Biochemist: How does a binder hold a surface where greasy methionine, leucine and proline side chains lie among charged ones? That is the problem at this site on a putative restriction endonuclease domain-containing protein from Nonomuraea. Our binder is a nanobody, numbered sequentially rather than by an antibody scheme.

The target is: MHQRVIYRLQRLLDDALPPEMEPVQTVNMLVSKKDYYIPDLVILPKDLPDSDGLMFSPKDMLLAVEVGSPSTKLRDEDVKVKAYAKAGIPFYWRVEPDEGPTLYVYELNGDTYGPPTAYKAGTQTTLSKPFPLALDPAQLLE

The starting nanobody is: QVQLVESGGGLVQVGGSLRLSCVVSGSPFWFYTVGWYRQAPGKRREMVADIDWQEKANYAGSVKGRFTISRDNAKKTSYLQMNNVKPEDTGVYYCRLDTRYDYWGQGTQVTVSS

The two are predicted to dock like this:
Amino acid sequence: MHQRVIYRLQRLLDDALPPEMEPVQTVNMLVSKKDYYIPDLVILPKDLPDSDGLMFSPKDMLLAVEVGSPSTKLRDEDVKVKAYAKAGIPFYWRVEPDEGPTLYVYELNGDTYGPPTAYKAGTQTTLSKPFPLALDPAQLLE
Amino acid sequence: QVQLVESGGGLVQVGGSLRLSCVVSGSPFWFYTVGWYRQAPGKRREMVADIDWQEKANYAGSVKGRFTISRDNAKKTSYLQMNNVKPEDTGVYYCRLDTRYDYWGQGTQVTVSS
Repeated sequence: MHQRVIYRLQRLLDDALPPEMEPVQTVNMLVSKKDYYIPDLVILPKDLPDSDGLMFSPKDMLLAVEVGSPSTKLRDEDVKVKAYAKAGIPFYWRVEPDEGPTLYVYELNGDTYGPPTAYKAGTQTTLSKPFPLALDPAQLLE
Repeated sequence: QVQLVESGGGLVQVGGSLRLSCVVSGSPFWFYTVGWYRQAPGKRREMVADIDWQEKANYAGSVKGRFTISRDNAKKTSYLQMNNVKPEDTGVYYCRLDTRYDYWGQGTQVTVSS
């Protein structure tokens, strides 16, 4: 379920992204010397040099995506949302497969994300930010 | 590869105006913070102004009210409008793109004379 949602989302993003950007799965995001996170999917510029090929900076991330799983707790989601906002990532998406699925879109406002916009499965929606994208969240479970 | 090219430097009289430009290539410019820094002879490079992807600008106290930073994302260009220049504004002005690797231009000289 979780890995299939990430794969399907990456395909949708790859088709819609500006040519200088690419989706990358399961990256190590270094937020400090000792603290890192592993977003399920991120959007990066294509031409960034790899440092050691394993660690990436949130300064280069346009979007971070987290896909919910049975082992994910709501408390852990709140921690990640705050961490990504403090790291300055302009956009954060949360996908909840057990909610139809539902896509929650967060946009950075200062040091915090504002309230998310929820997009439920069964209706095609068009996002304008961070780039134009048409999707129905139901496609993520198909 | 990311490249930054500054232009618009030169000689300017005290109280005059000058506009610096920084053209960025090899990057999706629009979501990065871009900034201007300067270095006078014998001094450390200091921040002058920066502007983030939301166009929120920050200025060093010494230039507030005299300098204006802006960006044109379609042209991948940042501008520094320098008004009412003073002798202490003399130095090499560098453009910076705030990514993981901190890209810098080669700099453009500004000389303020009486």

Structural biologist: It has to cover nonpolar surface without stranding charges away from water. All the structures here, and all verdicts on whether binding rises, falls or holds, are computed rather than measured.

Biochemist: Does the first step, W53F in CDR2, weaken or strengthen binding?

Structural biologist: Neither; predicted binding is steady. The binder's Trp53 rests against the target's Pro90 and Phe91. Phenylalanine keeps both contacts and adds target Leu62, suggesting that either ring suits this nonpolar patch. With no clear gain, Trp53 stays.

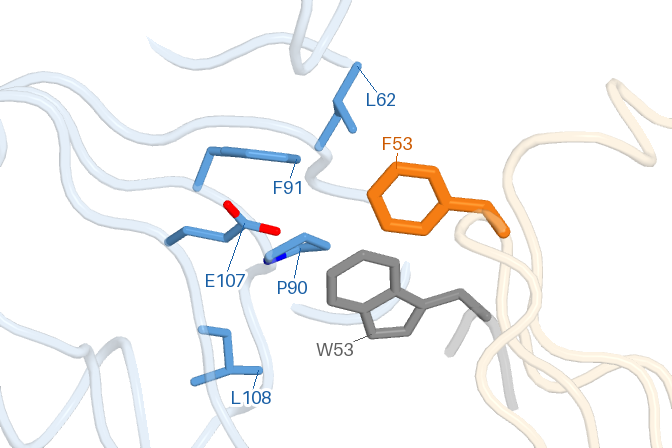
W53F, with the old side chain gray, the new one orange, and target residues including Leu62, Pro90 and Phe91 blue. These views use one predicted model apiece and draw its polar contacts as dashes; the text follows the consensus of the predictions, so the two can differ.

Biochemist: Is W30F+R100Y harmful or helpful?

Structural biologist: Very helpful, by prediction, and both mutations enter the best design so far. In CDR1, Phe30 keeps tryptophan's contact with target Leu62 and adds Met21. In CDR3, Tyr100 still lies against target Ser57 but gives up arginine's hydrogen bond to the Met55 backbone. Framework Lys76 also gains a salt bridge to target Glu20. The loops may settle more snugly, but neither mutation can be credited alone.

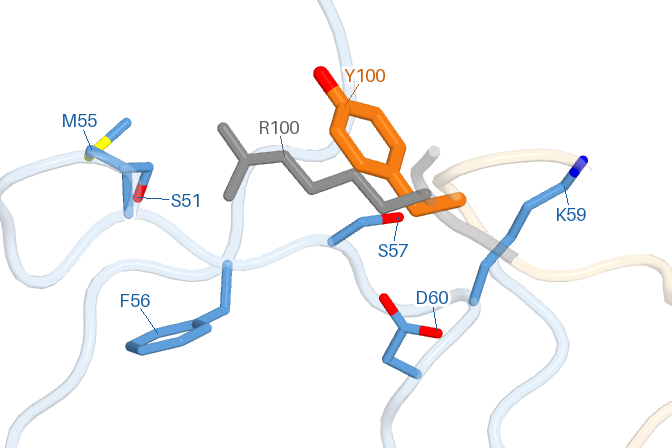
R100Y, with target residues including Met55, Ser57 and Asp60.

Biochemist: Would F31P+Y103W bind less well than that design?

Structural biologist: Yes, far less well in the prediction, which finds no reliable binding arrangement. The binder's Phe31 covers target Met21, Pro45, Asp60 and Leu62, while Tyr103 in CDR3 only grazes target Pro49. Proline removes the aromatic ring and constrains the backbone, a plausible cost, though Trp103 may contribute.

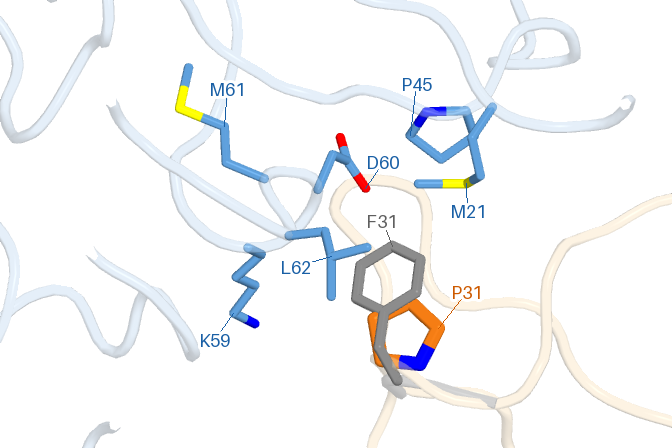
F31P, with target residues including Met21, Pro45, Asp60 and Leu62.

Biochemist: Would F30K+Y101R hurt the binder's grip?

Structural biologist: Yes, predicted binding weakens sharply, and the variant cannot be placed with confidence. The binder's Phe30 touches target Met21 and Leu62, and its Tyr101 leans on target Pro49 and hydrogen-bonds to that backbone. Flexible, positive side chains probably replace these rings poorly, but their separate effects are unknown.

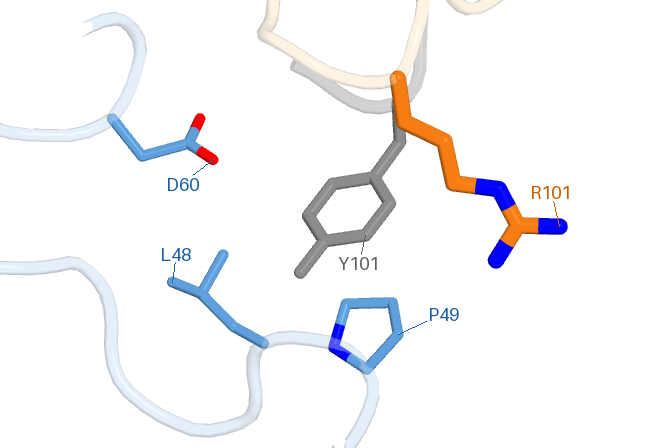
Y101R overlaid on the earlier design's pose, with target Leu48, Pro49 and Asp60.

Biochemist: Does F30L+W53Y weaken or strengthen binding?

Structural biologist: It greatly weakens predicted binding. Beforehand, the binder's Phe30 meets target Met21 and Leu62, and its Trp53 meets target Pro90, Phe91 and Glu107. Leucine lacks a flat face and tyrosine introduces a hydroxyl, so either might spoil the fit, but there is no trustworthy complex to inspect.

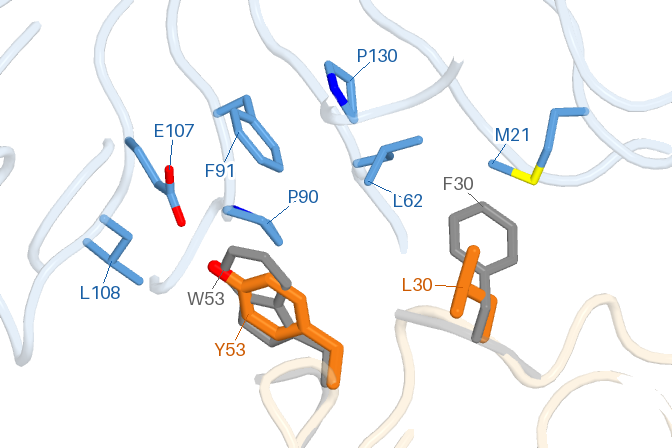
F30L+W53Y overlaid on the earlier design's pose, with target residues including Met21, Leu62, Pro90 and Phe91.

Biochemist: Is S27P+Y103N harmful or helpful?

Structural biologist: Very harmful, the prediction suggests, and how the variant would sit is uncertain. The binder's Ser27, in CDR1, only brushes target Glu20, as its Tyr103 does target Pro49. Such light contacts don't explain the loss; a change in loop shape might.

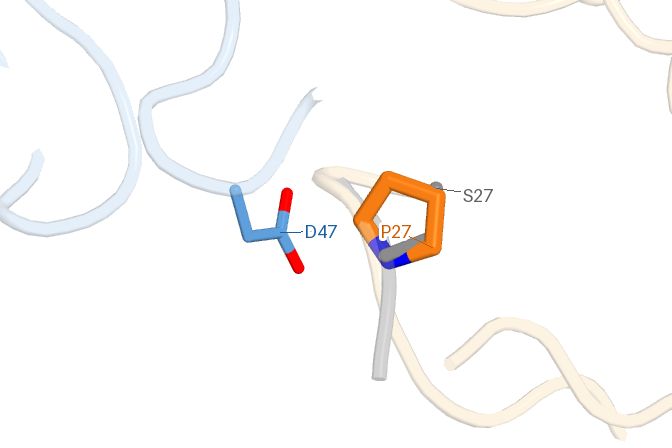
S27P, with target Asp47.

Biochemist: Would T99G, in CDR3, bind less well than the best design so far?

Structural biologist: Yes, it is expected to bind far less well. Threonine and glycine both just skim target Lys59 and Asp60, so the contacts offer no explanation. Glycine may leave the loop too flexible.

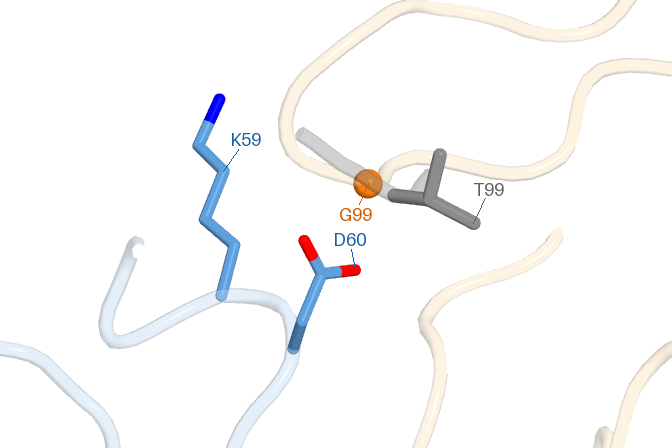
T99G, with target Lys59 and Asp60.

Biochemist: Would T99S hurt the grip?

Structural biologist: No, it improves predicted binding and is carried forward. Ser99 forms a hydrogen bond to target Asp60 that threonine does not. The binder's Tyr100 backbone also bonds to Asp60, its Tyr101 settles against that aspartate, and its Phe31 reaches target Pro90. Keeping the hydroxyl while shedding the methyl group may let the loop sit closer.

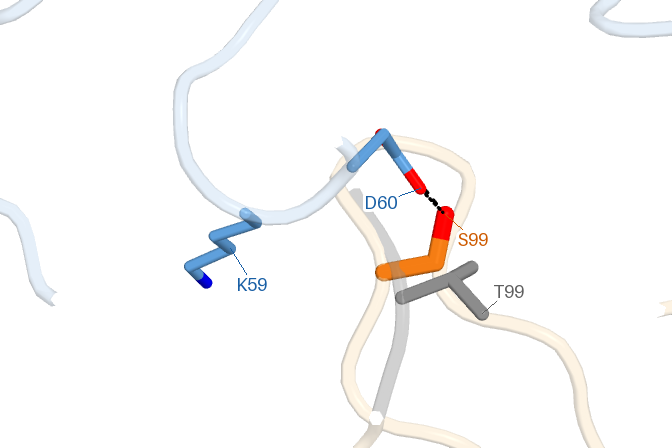
T99S, with target Lys59 and Asp60.

Biochemist: Does Y103E weaken or strengthen binding?

Structural biologist: It weakens modelled binding greatly. Tyrosine's faint touch on target Pro49 disappears, and glutamate finds no lasting partner. The binder also loses Phe31's contact with target Met61, and both the Ser99 hydrogen bond and Tyr101 contact with target Asp60. Perhaps Tyr103 supports the loop that presents other residues.

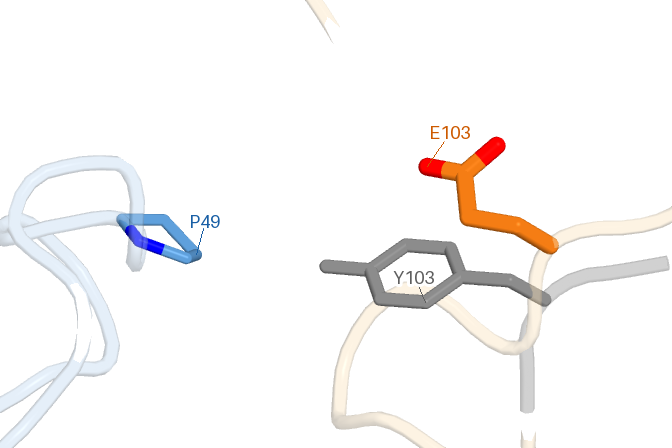
Y103E, with target Pro49.

Biochemist: Is S99Y harmful or helpful?

Structural biologist: Severely harmful, as computed, with no dependable placement on the target. Tyrosine has a hydroxyl too, but on the end of a bulky ring, which probably cannot fit where serine bonds to target Asp60. Ser99 stays.

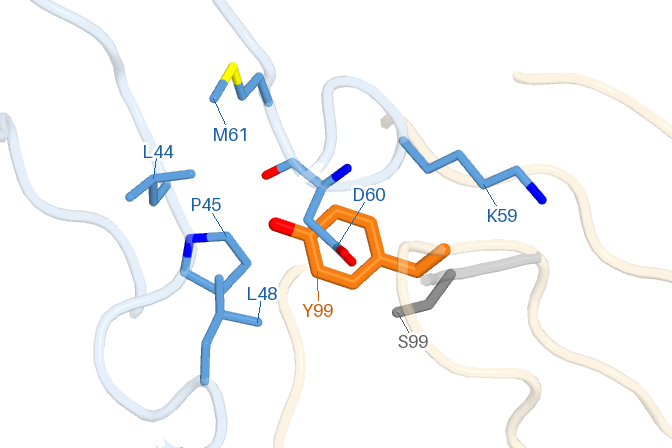
S99Y overlaid on the earlier design's pose, with target residues including Lys59, Asp60 and Met61.

Biochemist: Would P28T, in CDR1, bind less well than the best design so far?

Structural biologist: Yes, predicted binding falls. The binder's Pro28 nestles against target Glu20, Met21 and Pro45, whereas threonine keeps only Met21. The binder's Tyr101 also loses touch with target Asp60. Proline's rigid ring may supply both contact surface and a useful bend.

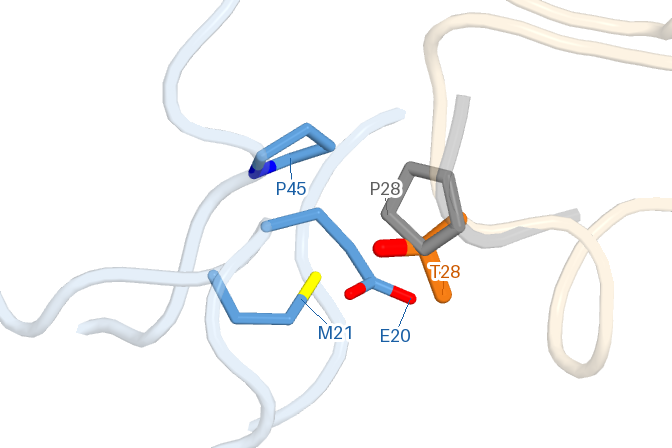
P28T, with target Glu20, Met21 and Pro45.

Biochemist: Would D52N, in CDR2, hurt the grip?

Structural biologist: No, binding is expected to hold steady. Neither aspartate nor asparagine makes a persistent contact with the target, so removing this charge seems to matter little. Asp52 is retained.

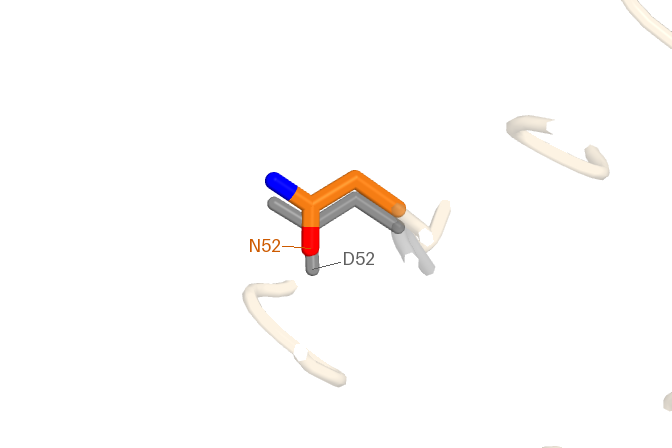
D52N, with no target residue near enough to draw.

Biochemist: Does Y101Q weaken or strengthen binding?

Structural biologist: It weakens it, in the prediction. The binder's Tyr101 lies against target Leu48, Pro49 and Asp60 and hydrogen-bonds to the Pro49 backbone; glutamine scarcely reaches Pro49. The bonds from binder Ser99 and the Tyr100 backbone to target Asp60 vanish too, suggesting that the ring steadies its neighbours.

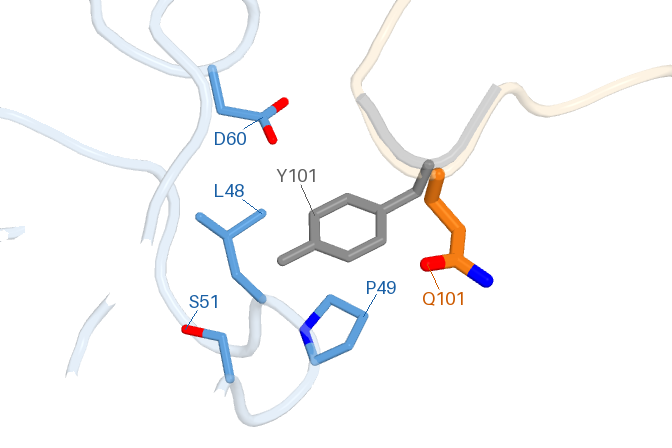
Y101Q, with target Leu48, Pro49, Ser51 and Asp60.

Biochemist: Is F30Y+F31L harmful or helpful?

Structural biologist: Harmful, the prediction indicates. The binder's Phe30 sits against target Leu62, while the more polar tyrosine only grazes target Pro18, Glu20 and Met21. Leu31 keeps phenylalanine's contacts with target Pro45, Asp60, Met61, Leu62 and Pro90 but loses Met21. Both mutations appear to loosen the nonpolar packing, and this step cannot separate them.

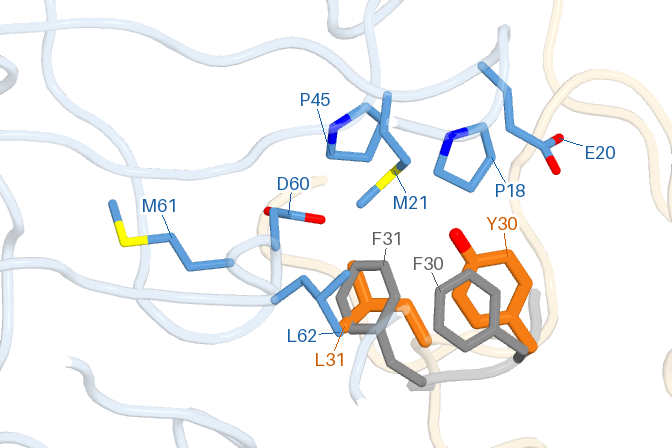
F30Y+F31L, with target residues including Glu20, Met21, Pro45 and Leu62.

Biochemist: Would S27R bind less well than the best design so far?

Structural biologist: Yes, less well, as modelled. Serine hardly meets target Glu20, and arginine reaches target Pro45, but the binder's Tyr101 loses its contact with target Asp60. Accommodating the long side chain may shift the binder, so a new contact need not be a net gain.

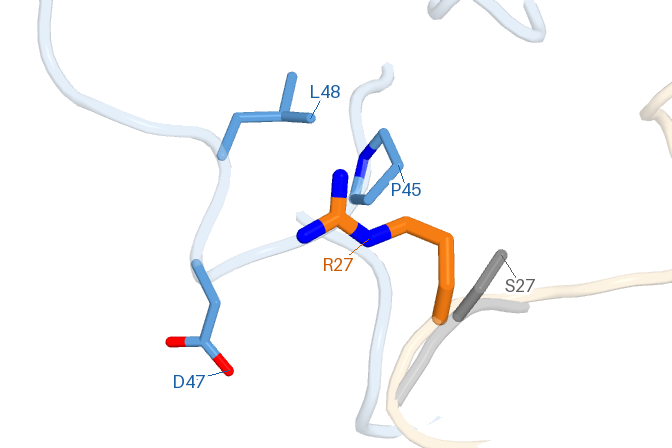
S27R, with target Pro45, Asp47 and Leu48.

Biochemist: Would Y32W, in CDR1, hurt the grip?

Structural biologist: Yes, it is predicted to weaken binding. The binder's Tyr32 touches and hydrogen-bonds to target Asp60. Tryptophan does both, adding contact with target Pro45 and a bond to the Lys59 backbone, yet the binder's Phe31 loses target Pro90. The larger ring may displace its neighbour, though the contacts explain this only partly.

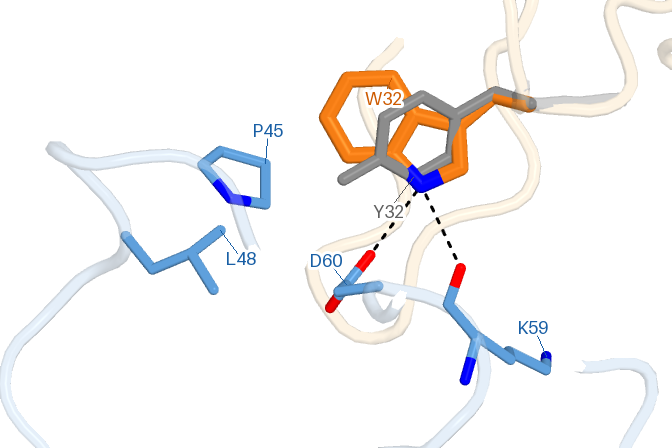
Y32W, with target Pro45, Leu48, Lys59 and Asp60.

Biochemist: Does Y32F weaken or strengthen binding?

Structural biologist: It weakens predicted binding greatly. Phenylalanine rests against target Pro45 and Asp60 but has no hydroxyl to bond to the carboxylate. Covering that charge without a partner is probably costly, which fits the milder loss with tryptophan, a ring that still donates a hydrogen bond.

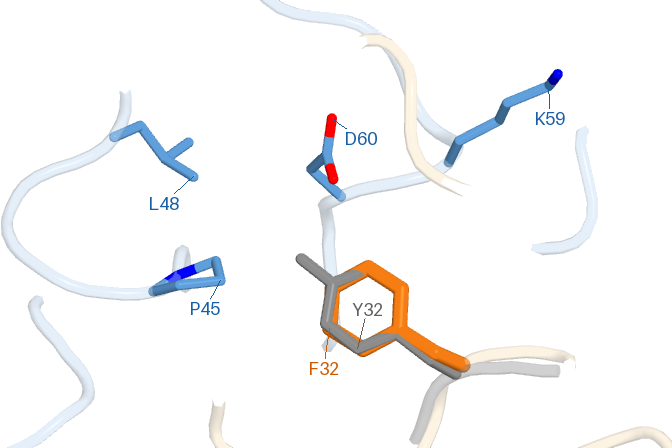
Y32F, with target Pro45, Leu48, Lys59 and Asp60.

Biochemist: Which design comes out best overall?

Structural biologist: The one carrying W30F+T99S+R100Y. It is predicted to bind far better than the starting nanobody, with a confidently modelled interface.

Its sequence is: QVQLVESGGGLVQVGGSLRLSCVVSGSPFFFYTVGWYRQAPGKRREMVADIDWQEKANYAGSVKGRFTISRDNAKKTSYLQMNNVKPEDTGVYYCRLDSYYDYWGQGTQVTVSS

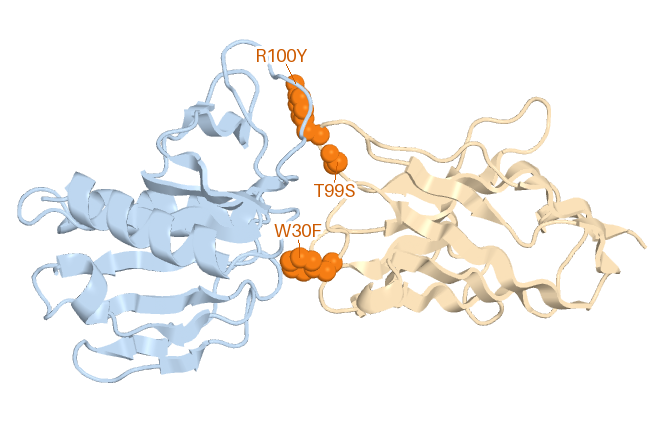
The whole final complex, with the target pale blue, the binder pale orange, and side chains that differ from the start as orange spheres.

Biochemist: So what does this target want from a binder?

Structural biologist: The predictions favor rings over its nonpolar surface. In CDR1, Pro28, Phe30 and Phe31 together cover target Met21, Pro45 and Leu62. Tryptophan or phenylalanine at binder position 53 covers target Pro90 and Phe91. In CDR3, Tyr101 covers target Leu48 and Pro49, and Tyr100 meets target Ser57, although the gain from Phe30 and Tyr100 is seen only as a pair.

They also favor hydrogen-bond donors around target Asp60, supplied by the binder's Tyr32 hydroxyl, small Ser99 and Tyr100 backbone. Salt bridges join binder Lys76 to target Glu20 and binder Asp98 to target Lys59, though no step tests them directly.

They argue against removing the donor or enlarging the ring at binder position 32, and against glycine or a bulky ring at 99, threonine at 28 and glutamine at 101. Arginine at 27 and glutamate at 103 are also disfavored, so even a binder residue that hardly touches the target may not be free to change.